# Designing an antibody Fv against an SCP2 domain-containing protein

The target is an SCP2 domain-containing protein from a Deltaproteobacteria bacterium.

Target sequence: MAVESVKDVFESLIPGRLERKPELAGQINAKYKFDVAGDDGGTWVVDLTTEGGSVTAGDGEADCNINIEAEDLMAIISGELNGQMAFMTGKLKVTGDMMLAMKLGSILGG

Starting Fv, with VH and VL each numbered sequentially: VH: QVQLQESGPGLVKPSQTLSLSCTVSGGSVSTERSMVSWIRQYPGKGLEWIGYIINSIFISYNPSLKSRITISQHTSENQFSLKLNSVTVADTAVYYCAREAYDEEKDEFSEIWGQGTMVTVSS VL: QSVLTQPPSASGSPGQSVTISCTGTSSDIYYGNPASWYQHHPGKAPKLIISEGSIRQSGVPDRFSGSKSGNTASLTVSGLQAEDEAEYYCSSSEFFDYMVFGGGTKLTVL

Computed backbone of the complex, before any changes:
Amino acid sequence: MAVESVKDVFESLIPGRLERKPELAGQINAKYKFDVAGDDGGTWVVDLTTEGGSVTAGDGEADCNINIEAEDLMAIISGELNGQMAFMTGKLKVTGDMMLAMKLGSILGG
Amino acid sequence: QVQLQESGPGLVKPSQTLSLSCTVSGGSVSTERSMVSWIRQYPGKGLEWIGYIINSIFISYNPSLKSRITISQHTSENQFSLKLNSVTVADTAVYYCAREAYDEEKDEFSEIWGQGTMVTVSS
Amino acid sequence: QSVLTQPPSASGSPGQSVTISCTGTSSDIYYGNPASWYQHHPGKAPKLIISEGSIRQSGVPDRFSGSKSGNTASLTVSGLQAEDEAEYYCSSSEFFDYMVFGGGTKLTVL
Repeated sequence: MAVESVKDVFESLIPGRLERKPELAGQINAKYKFDVAGDDGGTWVVDLTTEGGSVTAGDGEADCNINIEAEDLMAIISGELNGQMAFMTGKLKVTGDMMLAMKLGSILGG
Repeated sequence: QVQLQESGPGLVKPSQTLSLSCTVSGGSVSTERSMVSWIRQYPGKGLEWIGYIINSIFISYNPSLKSRITISQHTSENQFSLKLNSVTVADTAVYYCAREAYDEEKDEFSEIWGQGTMVTVSS
Repeated sequence: QSVLTQPPSASGSPGQSVTISCTGTSSDIYYGNPASWYQHHPGKAPKLIISEGSIRQSGVPDRFSGSKSGNTASLTVSGLQAEDEAEYYCSSSEFFDYMVFGGGTKLTVL
């Protein structure tokens, strides 16, 4: 399971996580929007309000909004950047329901 | 230049509340770019994380201790505190506070620990 | 919920290299929570020596290095010196949740 790009995160990593842990959607029951800046970036909605959840490319409504550079996201996924440190340095920006940010480890597998 | 100093009672009786403070000198406990933690170590055992507070907003506690812990920040006194309710002899430990902060000028993190304070829980 | 497993002891002769392992119990832990390493000499406070998997802290000799492979982080101490005799702990955190320490490894310099 090689995760080498931003697209791999949203098309493979997160969907695979939801498949392995289908109860996660019901536990969180919210929508996240990831706006990933930079080359190879994009916007995705992780919808955990339906059974098993889903990940959809493109804009949409969400309860928690995450803004991050593609390079920083991939550094978090590879284990080179700690997610708490990314938040503290402003590399991971959170708007909307800040308490949902506490659940990001469940979503991103870490 | 930032330094941390723990202080507390040294001896606490079972069932009482342990109260510790951590005083920050050469800096501030309130910052948008820091994490403040409490950690303990029973003599001859490993380190155990108790809890932390990040940016005065996110508070997290060790699940095994969660029902008994309160961590607070006291910005005006440059302090933060730990209260642990209903102590037993298993809570006998050296208690440390630690602060991790990002220095924008140097573009680097630093982590500073206090020297620790021994707390014995005994009748 | 995560557990970090370290060998209880390790040893090496002066000038040799020793590697201390730290293995997580969940396959998902390494994606968002790189291991940190602490050195603890008796009677002193623990000292962070490696953060975010591989970043040496200021004042730490370059003979200390951190790496990871899969769900295992490693601390390597090369060119062992007598002052390296200490307890070494790995730690990791769930993204915005709680931290955990490994059980510690007592390094003896023979």

All structures and binding changes here are computed predictions, and none has been confirmed by measurement.

## 1. VH I54L

How does VH I54L affect the predicted thermodynamic favourability of binding?

Result: It goes up, and this variant becomes the running best. In CDR-H2, I54 touches only target Q84, whereas L54 also reaches target F87 and M88. Nearby, VH I57 gains target F87 and VH M35 loses target M88. Leucine branches farther from the backbone, a shape that may suit this largely hydrophobic patch.

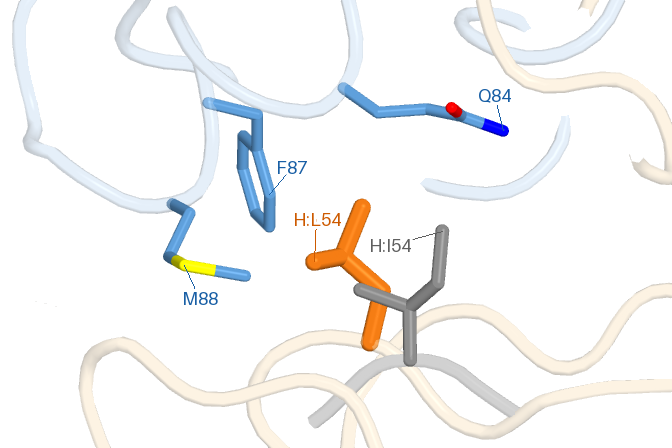
VH I54L, with the old side chain in gray, the new one in orange, and target Q84, F87 and M88 in blue. In every panel, a dashed line is a polar contact in that particular model; the text counts only contacts that most of the models share.

## 2. VH L54I/Y102H

Rank VH L54I/Y102H against the running best: which is predicted to bind more strongly?

Result: The running best is. This time I54 reaches the same target residues as leucine, so that reach alone cannot explain leucine's earlier advantage. In CDR-H3, H102 keeps tyrosine's contact with target T89 but loses M88. The smaller, more polar ring may cover the methionine less well, though its effect cannot be separated from the reversion.

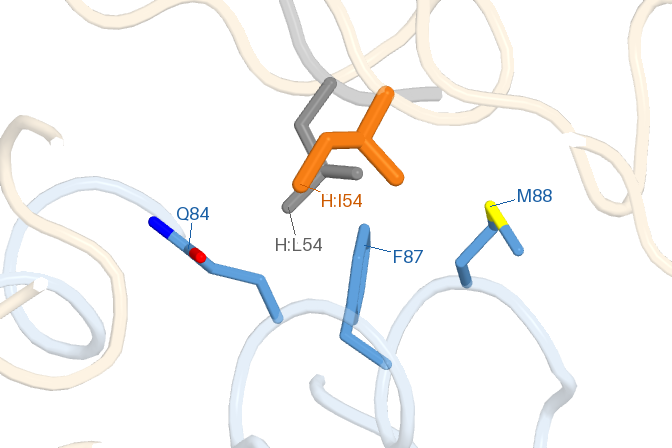
VH L54I beside target Q84, F87 and M88.

## 3. VH F58L/VL F96L

Does VH F58L/VL F96L make this Fv a better binder?

Result: Yes, it is predicted to, and both substitutions are carried forward. In CDR-H2, L58 keeps target F87 and M102 while giving up M98 and A101. In CDR-L3, L96 retains the ring's partners, target Q84, F87, L92, A101 and M102. Both positions face the same hydrophobic patch, where leucines may fit with less crowding, but neither can be credited alone.

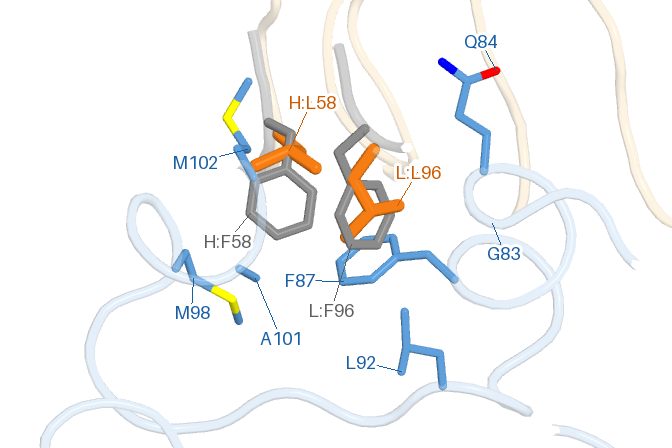
VH F58L and VL F96L among target Q84, F87, L92, M98, A101 and M102.

## 4. VL Y30G

How does VL Y30G affect the computed favourability of binding?

Result: It is essentially unaffected, and Y30 stays. This CDR-L1 tyrosine only grazes target I77 and G109, and glycine is similarly marginal beside target S78 and G79. Removing a whole ring at no evident cost suggests that it contributes little.

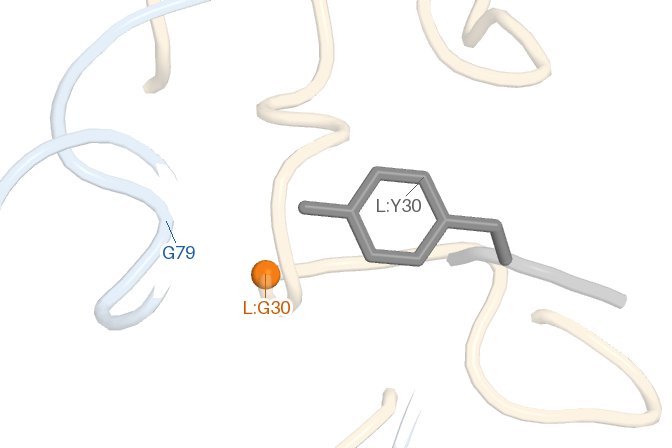
VL Y30G near target G79, with the old binder laid onto the new pose.

## 5. VL E94D

Which is expected to bind more strongly, VL E94D or the running best?

Result: Neither; they look equivalent, so E94 remains. Either acid at this CDR-L3 position just brushes target G105 and S106. Shortening the side chain while keeping its charge probably disturbs little at such a loose contact.

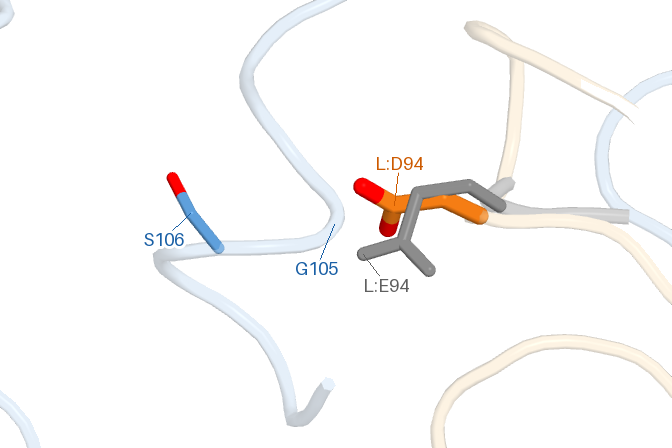
VL E94D beside target G105 and S106.

## 6. VL M99F

Does VL M99F make this Fv a better binder?

Result: No, it is predicted to be no different, and M99 stays. Both side chains rest against target Q84 from CDR-L3. Elsewhere, VL F95 gains a backbone hydrogen bond to target Q84, while VH R33 loses its bond to the backbone of target M88. The ring seems tolerated, with shifts that may offset each other.

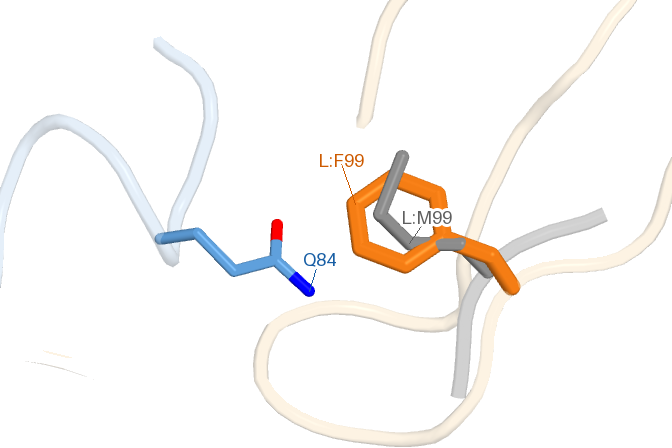
VL M99F beside target Q84.

## 7. VH L54Y/VL E52P

How is the predicted favourability of binding affected by VH L54Y/VL E52P?

Result: It goes down, and neither substitution is kept. VH Y54 holds target F87 and M88 but loses Q84, and neighbouring VH N55 loses its hydrogen bonds to the target backbone. In CDR-L2, P52 lies against target N82 and M85 but lacks glutamate's hydrogen bond to the N82 backbone. Either a bulky tyrosine displacing VH N55 or the lost glutamate bond could be responsible.

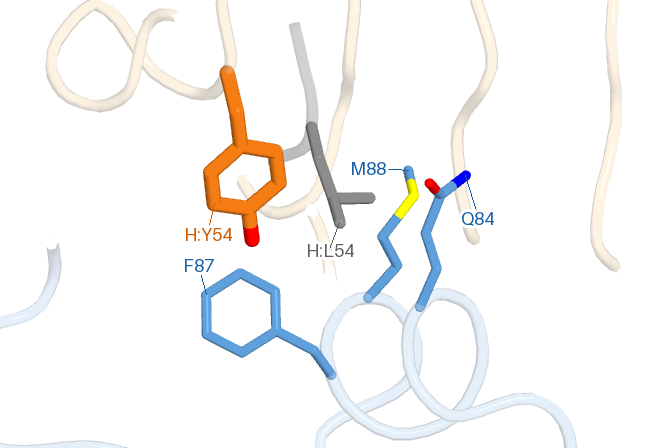
VH L54Y beside target Q84, F87 and M88.

## 8. VH S60R

Rank VH S60R against the running best: which has the stronger modelled binding?

Result: They look equivalent, so S60 is retained. Serine in CDR-H2 scarcely reaches target M102, whereas the longer arginine settles against it. The added contact may be offset by the cost of holding a flexible, charged side chain beside a nonpolar one.

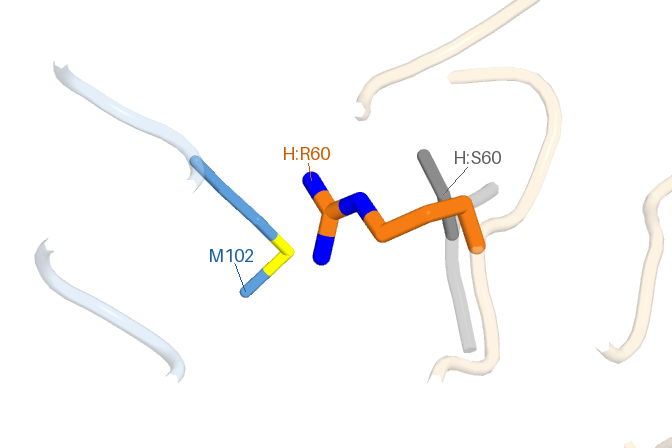
VH S60R beside target M102.

## 9. VH N55I

Does VH N55I make this Fv a better binder?

Result: No, the prediction is a worse one, and N55 stays. This CDR-H2 asparagine nestles against target F87 and M88 and hydrogen-bonds to their backbone. Isoleucine makes no lasting target contact. Its side chain cannot form hydrogen bonds, which probably explains the decline: even hydrophobic target residues can present backbone groups that need a polar partner.

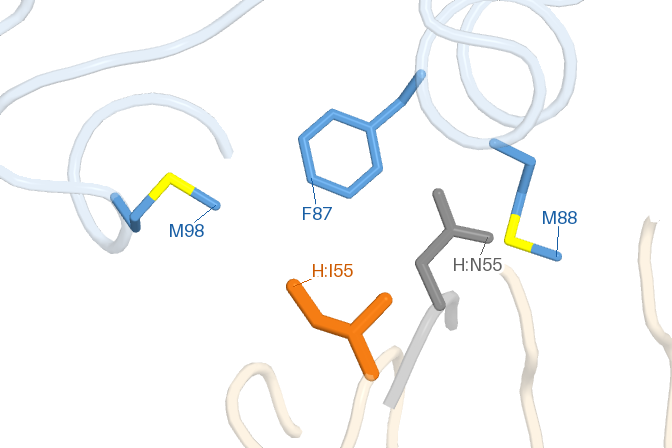
VH N55I with target F87, M88 and M98.

## 10. VL Y30F/L96I

What does VL Y30F/L96I do to the computed favourability of binding?

Result: It stays about the same, and neither substitution is adopted. F30 remains peripheral, skimming target G79 instead of I77 and G109. I96 trades target L92 for G83 while keeping Q84, F87, A101 and M102. Both changes are conservative, and the patch around VL position 96 appears to accept either aliphatic shape.

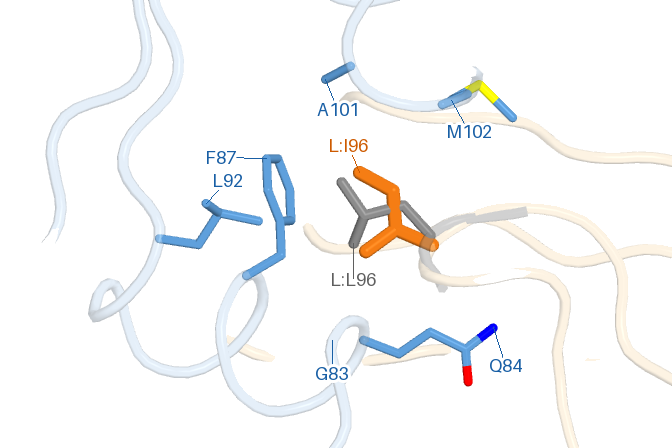
VL L96I among target G83, Q84, F87, L92, A101 and M102.

## 11. VL D97N

Which is predicted to bind more strongly, VL D97N or the running best?

Result: Neither stands out, so D97 remains. In CDR-L3, D97 makes a backbone hydrogen bond to target Q84, whereas N97 only grazes target Q84 and M102. VL F95 picks up a backbone bond to that glutamine, which may compensate. The negative charge seems dispensable.

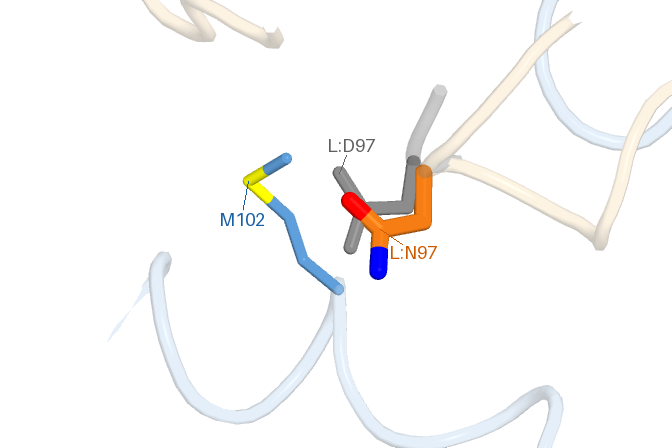
VL D97N near target M102.

## 12. VH R33K/VL F95G

Does VH R33K/VL F95G make this Fv a better binder?

Result: No, it is modelled as a worse one, and the running best stands. In CDR-H1, K33 still touches target M88 but loses arginine's hydrogen bonds to the backbone of target M88 and T89. In CDR-L3, G95 gains a backbone bond to target Q84 but forfeits the ring's contacts with target I76, G83, L92, L104, G105 and L108. Either loss could matter, and this pair does not separate them.

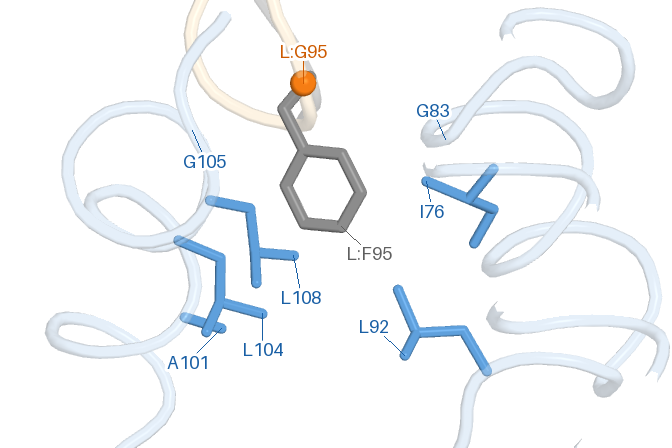
VL F95G among target I76, G83, L92, L104, G105 and L108.

## 13. VH L58T

How does VH L58T affect the predicted thermodynamic favourability of binding?

Result: It falls, so L58 is kept. Leucine lies against target F87 and M102, while threonine leaves both and touches target M98 instead. VL L96 also loses target Q84. A shorter side chain bearing a hydroxyl is probably a poor match for this nonpolar surface.

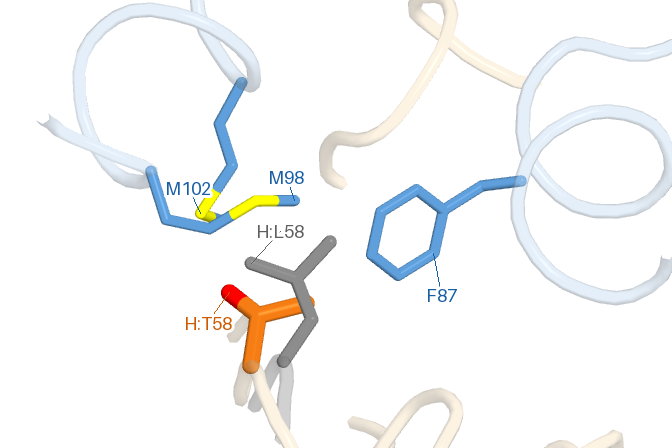
VH L58T beside target F87, M98 and M102.

## 14. VH Y52L/VL F95Y

Rank VH Y52L/VL F95Y against the running best: which is expected to bind more strongly?

Result: The running best is, and it stays unchanged. In CDR-H2, Y52 rests on target Q84, which leucine hardly reaches. VL Y95 keeps target I76, L104, G105 and L108 and adds a backbone bond with Q84, but loses G83 and L92. The hydroxyl may be unwelcome in this hydrophobic site, though the loss of the VH ring could equally be the cause.

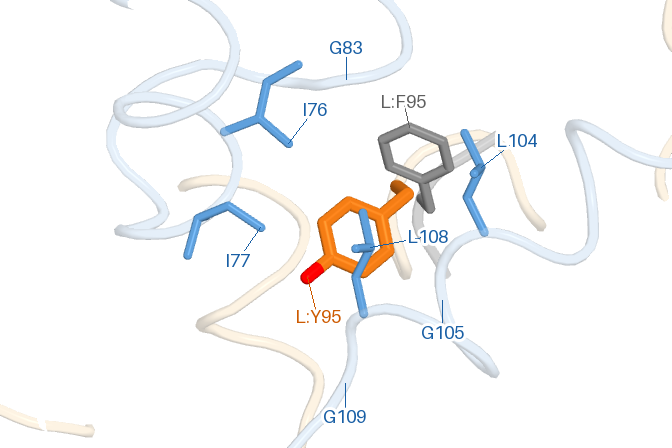
VL F95Y among target I76, G83, L104, G105 and L108.

## 15. VH Y52L/L58V

Does VH Y52L/L58V make this Fv a better binder?

Result: No, it is predicted to be worse, and neither substitution is kept. L52 again largely withdraws from target Q84, and VL L96 again loses that residue. V58 keeps target F87 and M102 and adds M98. The recurring change around target Q84 casts suspicion on Y52L, although it is never tested alone.

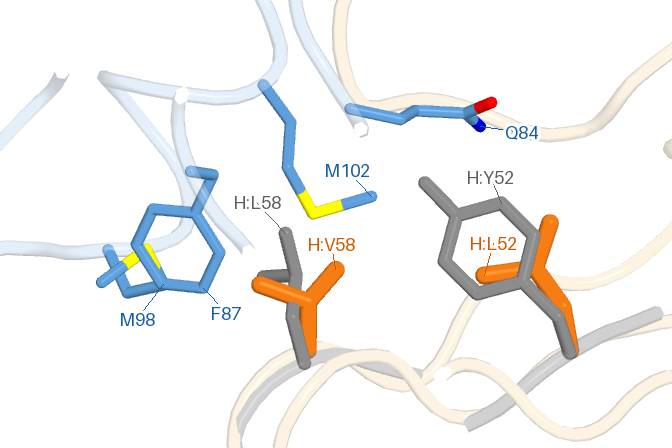
VH Y52L/L58V beside target Q84, F87, M98 and M102.

## 16. VL I29F

How is the computed favourability of binding affected by VL I29F?

Result: It rises, and F29 joins the running best. In CDR-L1, I29 has no persistent target contact, and F29 only brushes target S78 and G79, so direct packing explains little. However, VL Y31 gains backbone-to-backbone hydrogen bonds with target I76 and I77. The larger residue may act indirectly, settling the loop against the target.

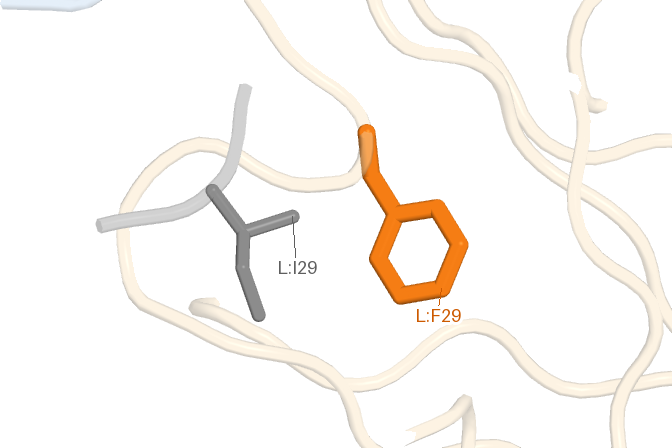
VL I29F, with the old binder laid onto the new pose and no target residue close enough to be drawn.

## 17. VL F95G

Rank VL F95G against the running best: which is predicted to bind more strongly?

Result: The running best, by a wide margin, so F95 stays. Phenylalanine contacts target I76, G83, L92, L104, G105 and L108 and makes a backbone hydrogen bond to Q84. Glycine merely skims target Q84 and G105. Isolated here, the substitution probably leaves a hydrophobic site empty and may also loosen CDR-L3.

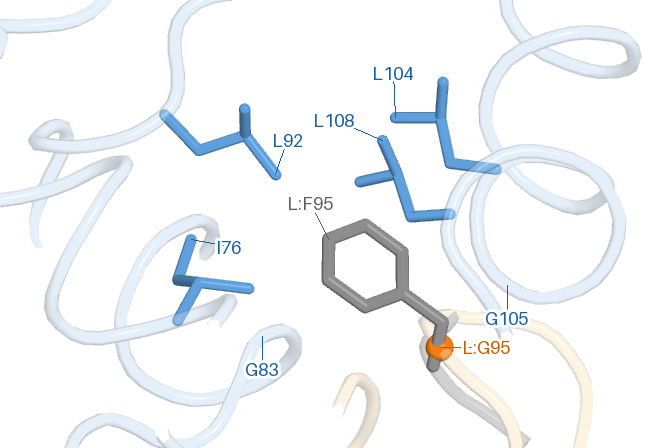
VL F95G with target I76, G83, L92, L104, G105 and L108.

## The final design and what the target favours

The overall best is variant 16, which carries VH I54L/F58L and VL I29F/F96L. It is predicted to bind far better than the starting Fv, and its interface is modelled with confidence.

Final sequence: VH: QVQLQESGPGLVKPSQTLSLSCTVSGGSVSTERSMVSWIRQYPGKGLEWIGYILNSILISYNPSLKSRITISQHTSENQFSLKLNSVTVADTAVYYCAREAYDEEKDEFSEIWGQGTMVTVSS VL: QSVLTQPPSASGSPGQSVTISCTGTSSDFYYGNPASWYQHHPGKAPKLIISEGSIRQSGVPDRFSGSKSGNTASLTVSGLQAEDEAEYYCSSSEFLDYMVFGGGTKLTVL

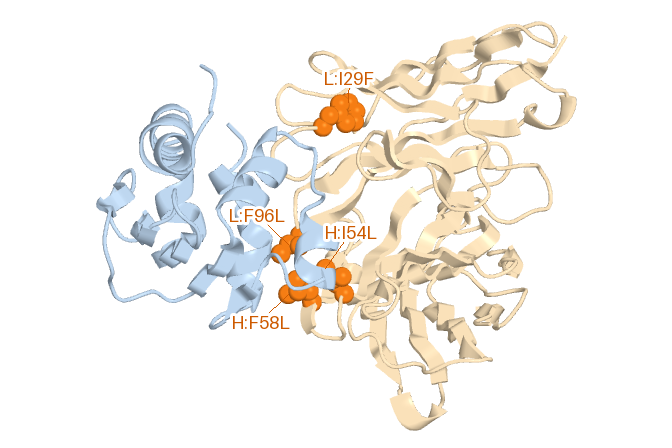
The final complex, with the target in pale blue, the binder in pale orange, and side chains that differ from the start as orange spheres.

The predictions favour well-fitted hydrophobic side chains at the centre of the interface. The clearest case is phenylalanine at VL 95, against target I76, L92, L104 and L108. Around target F87, M88 and M102, they favour leucine at VH 54 and, as a pair, leucines at VH 58 and VL 96, although isoleucine appears tolerated at VL 96.

They also favour polar partners for the target backbone, especially the amide of VH N55, and a CDR-L1 that bonds backbone to backbone, apparently helped by phenylalanine at VL 29. VH R33, Y52 and Y102 and VL E52 are worth keeping, though the evidence comes only from paired substitutions. The changes tried at VH 60 and VL 30, 94, 97 and 99 make little predicted difference.

To preserve predicted affinity, avoid removing the ring at VL 95, replacing the amide at VH 55 with a hydrocarbon, or placing a small polar side chain at VH 58.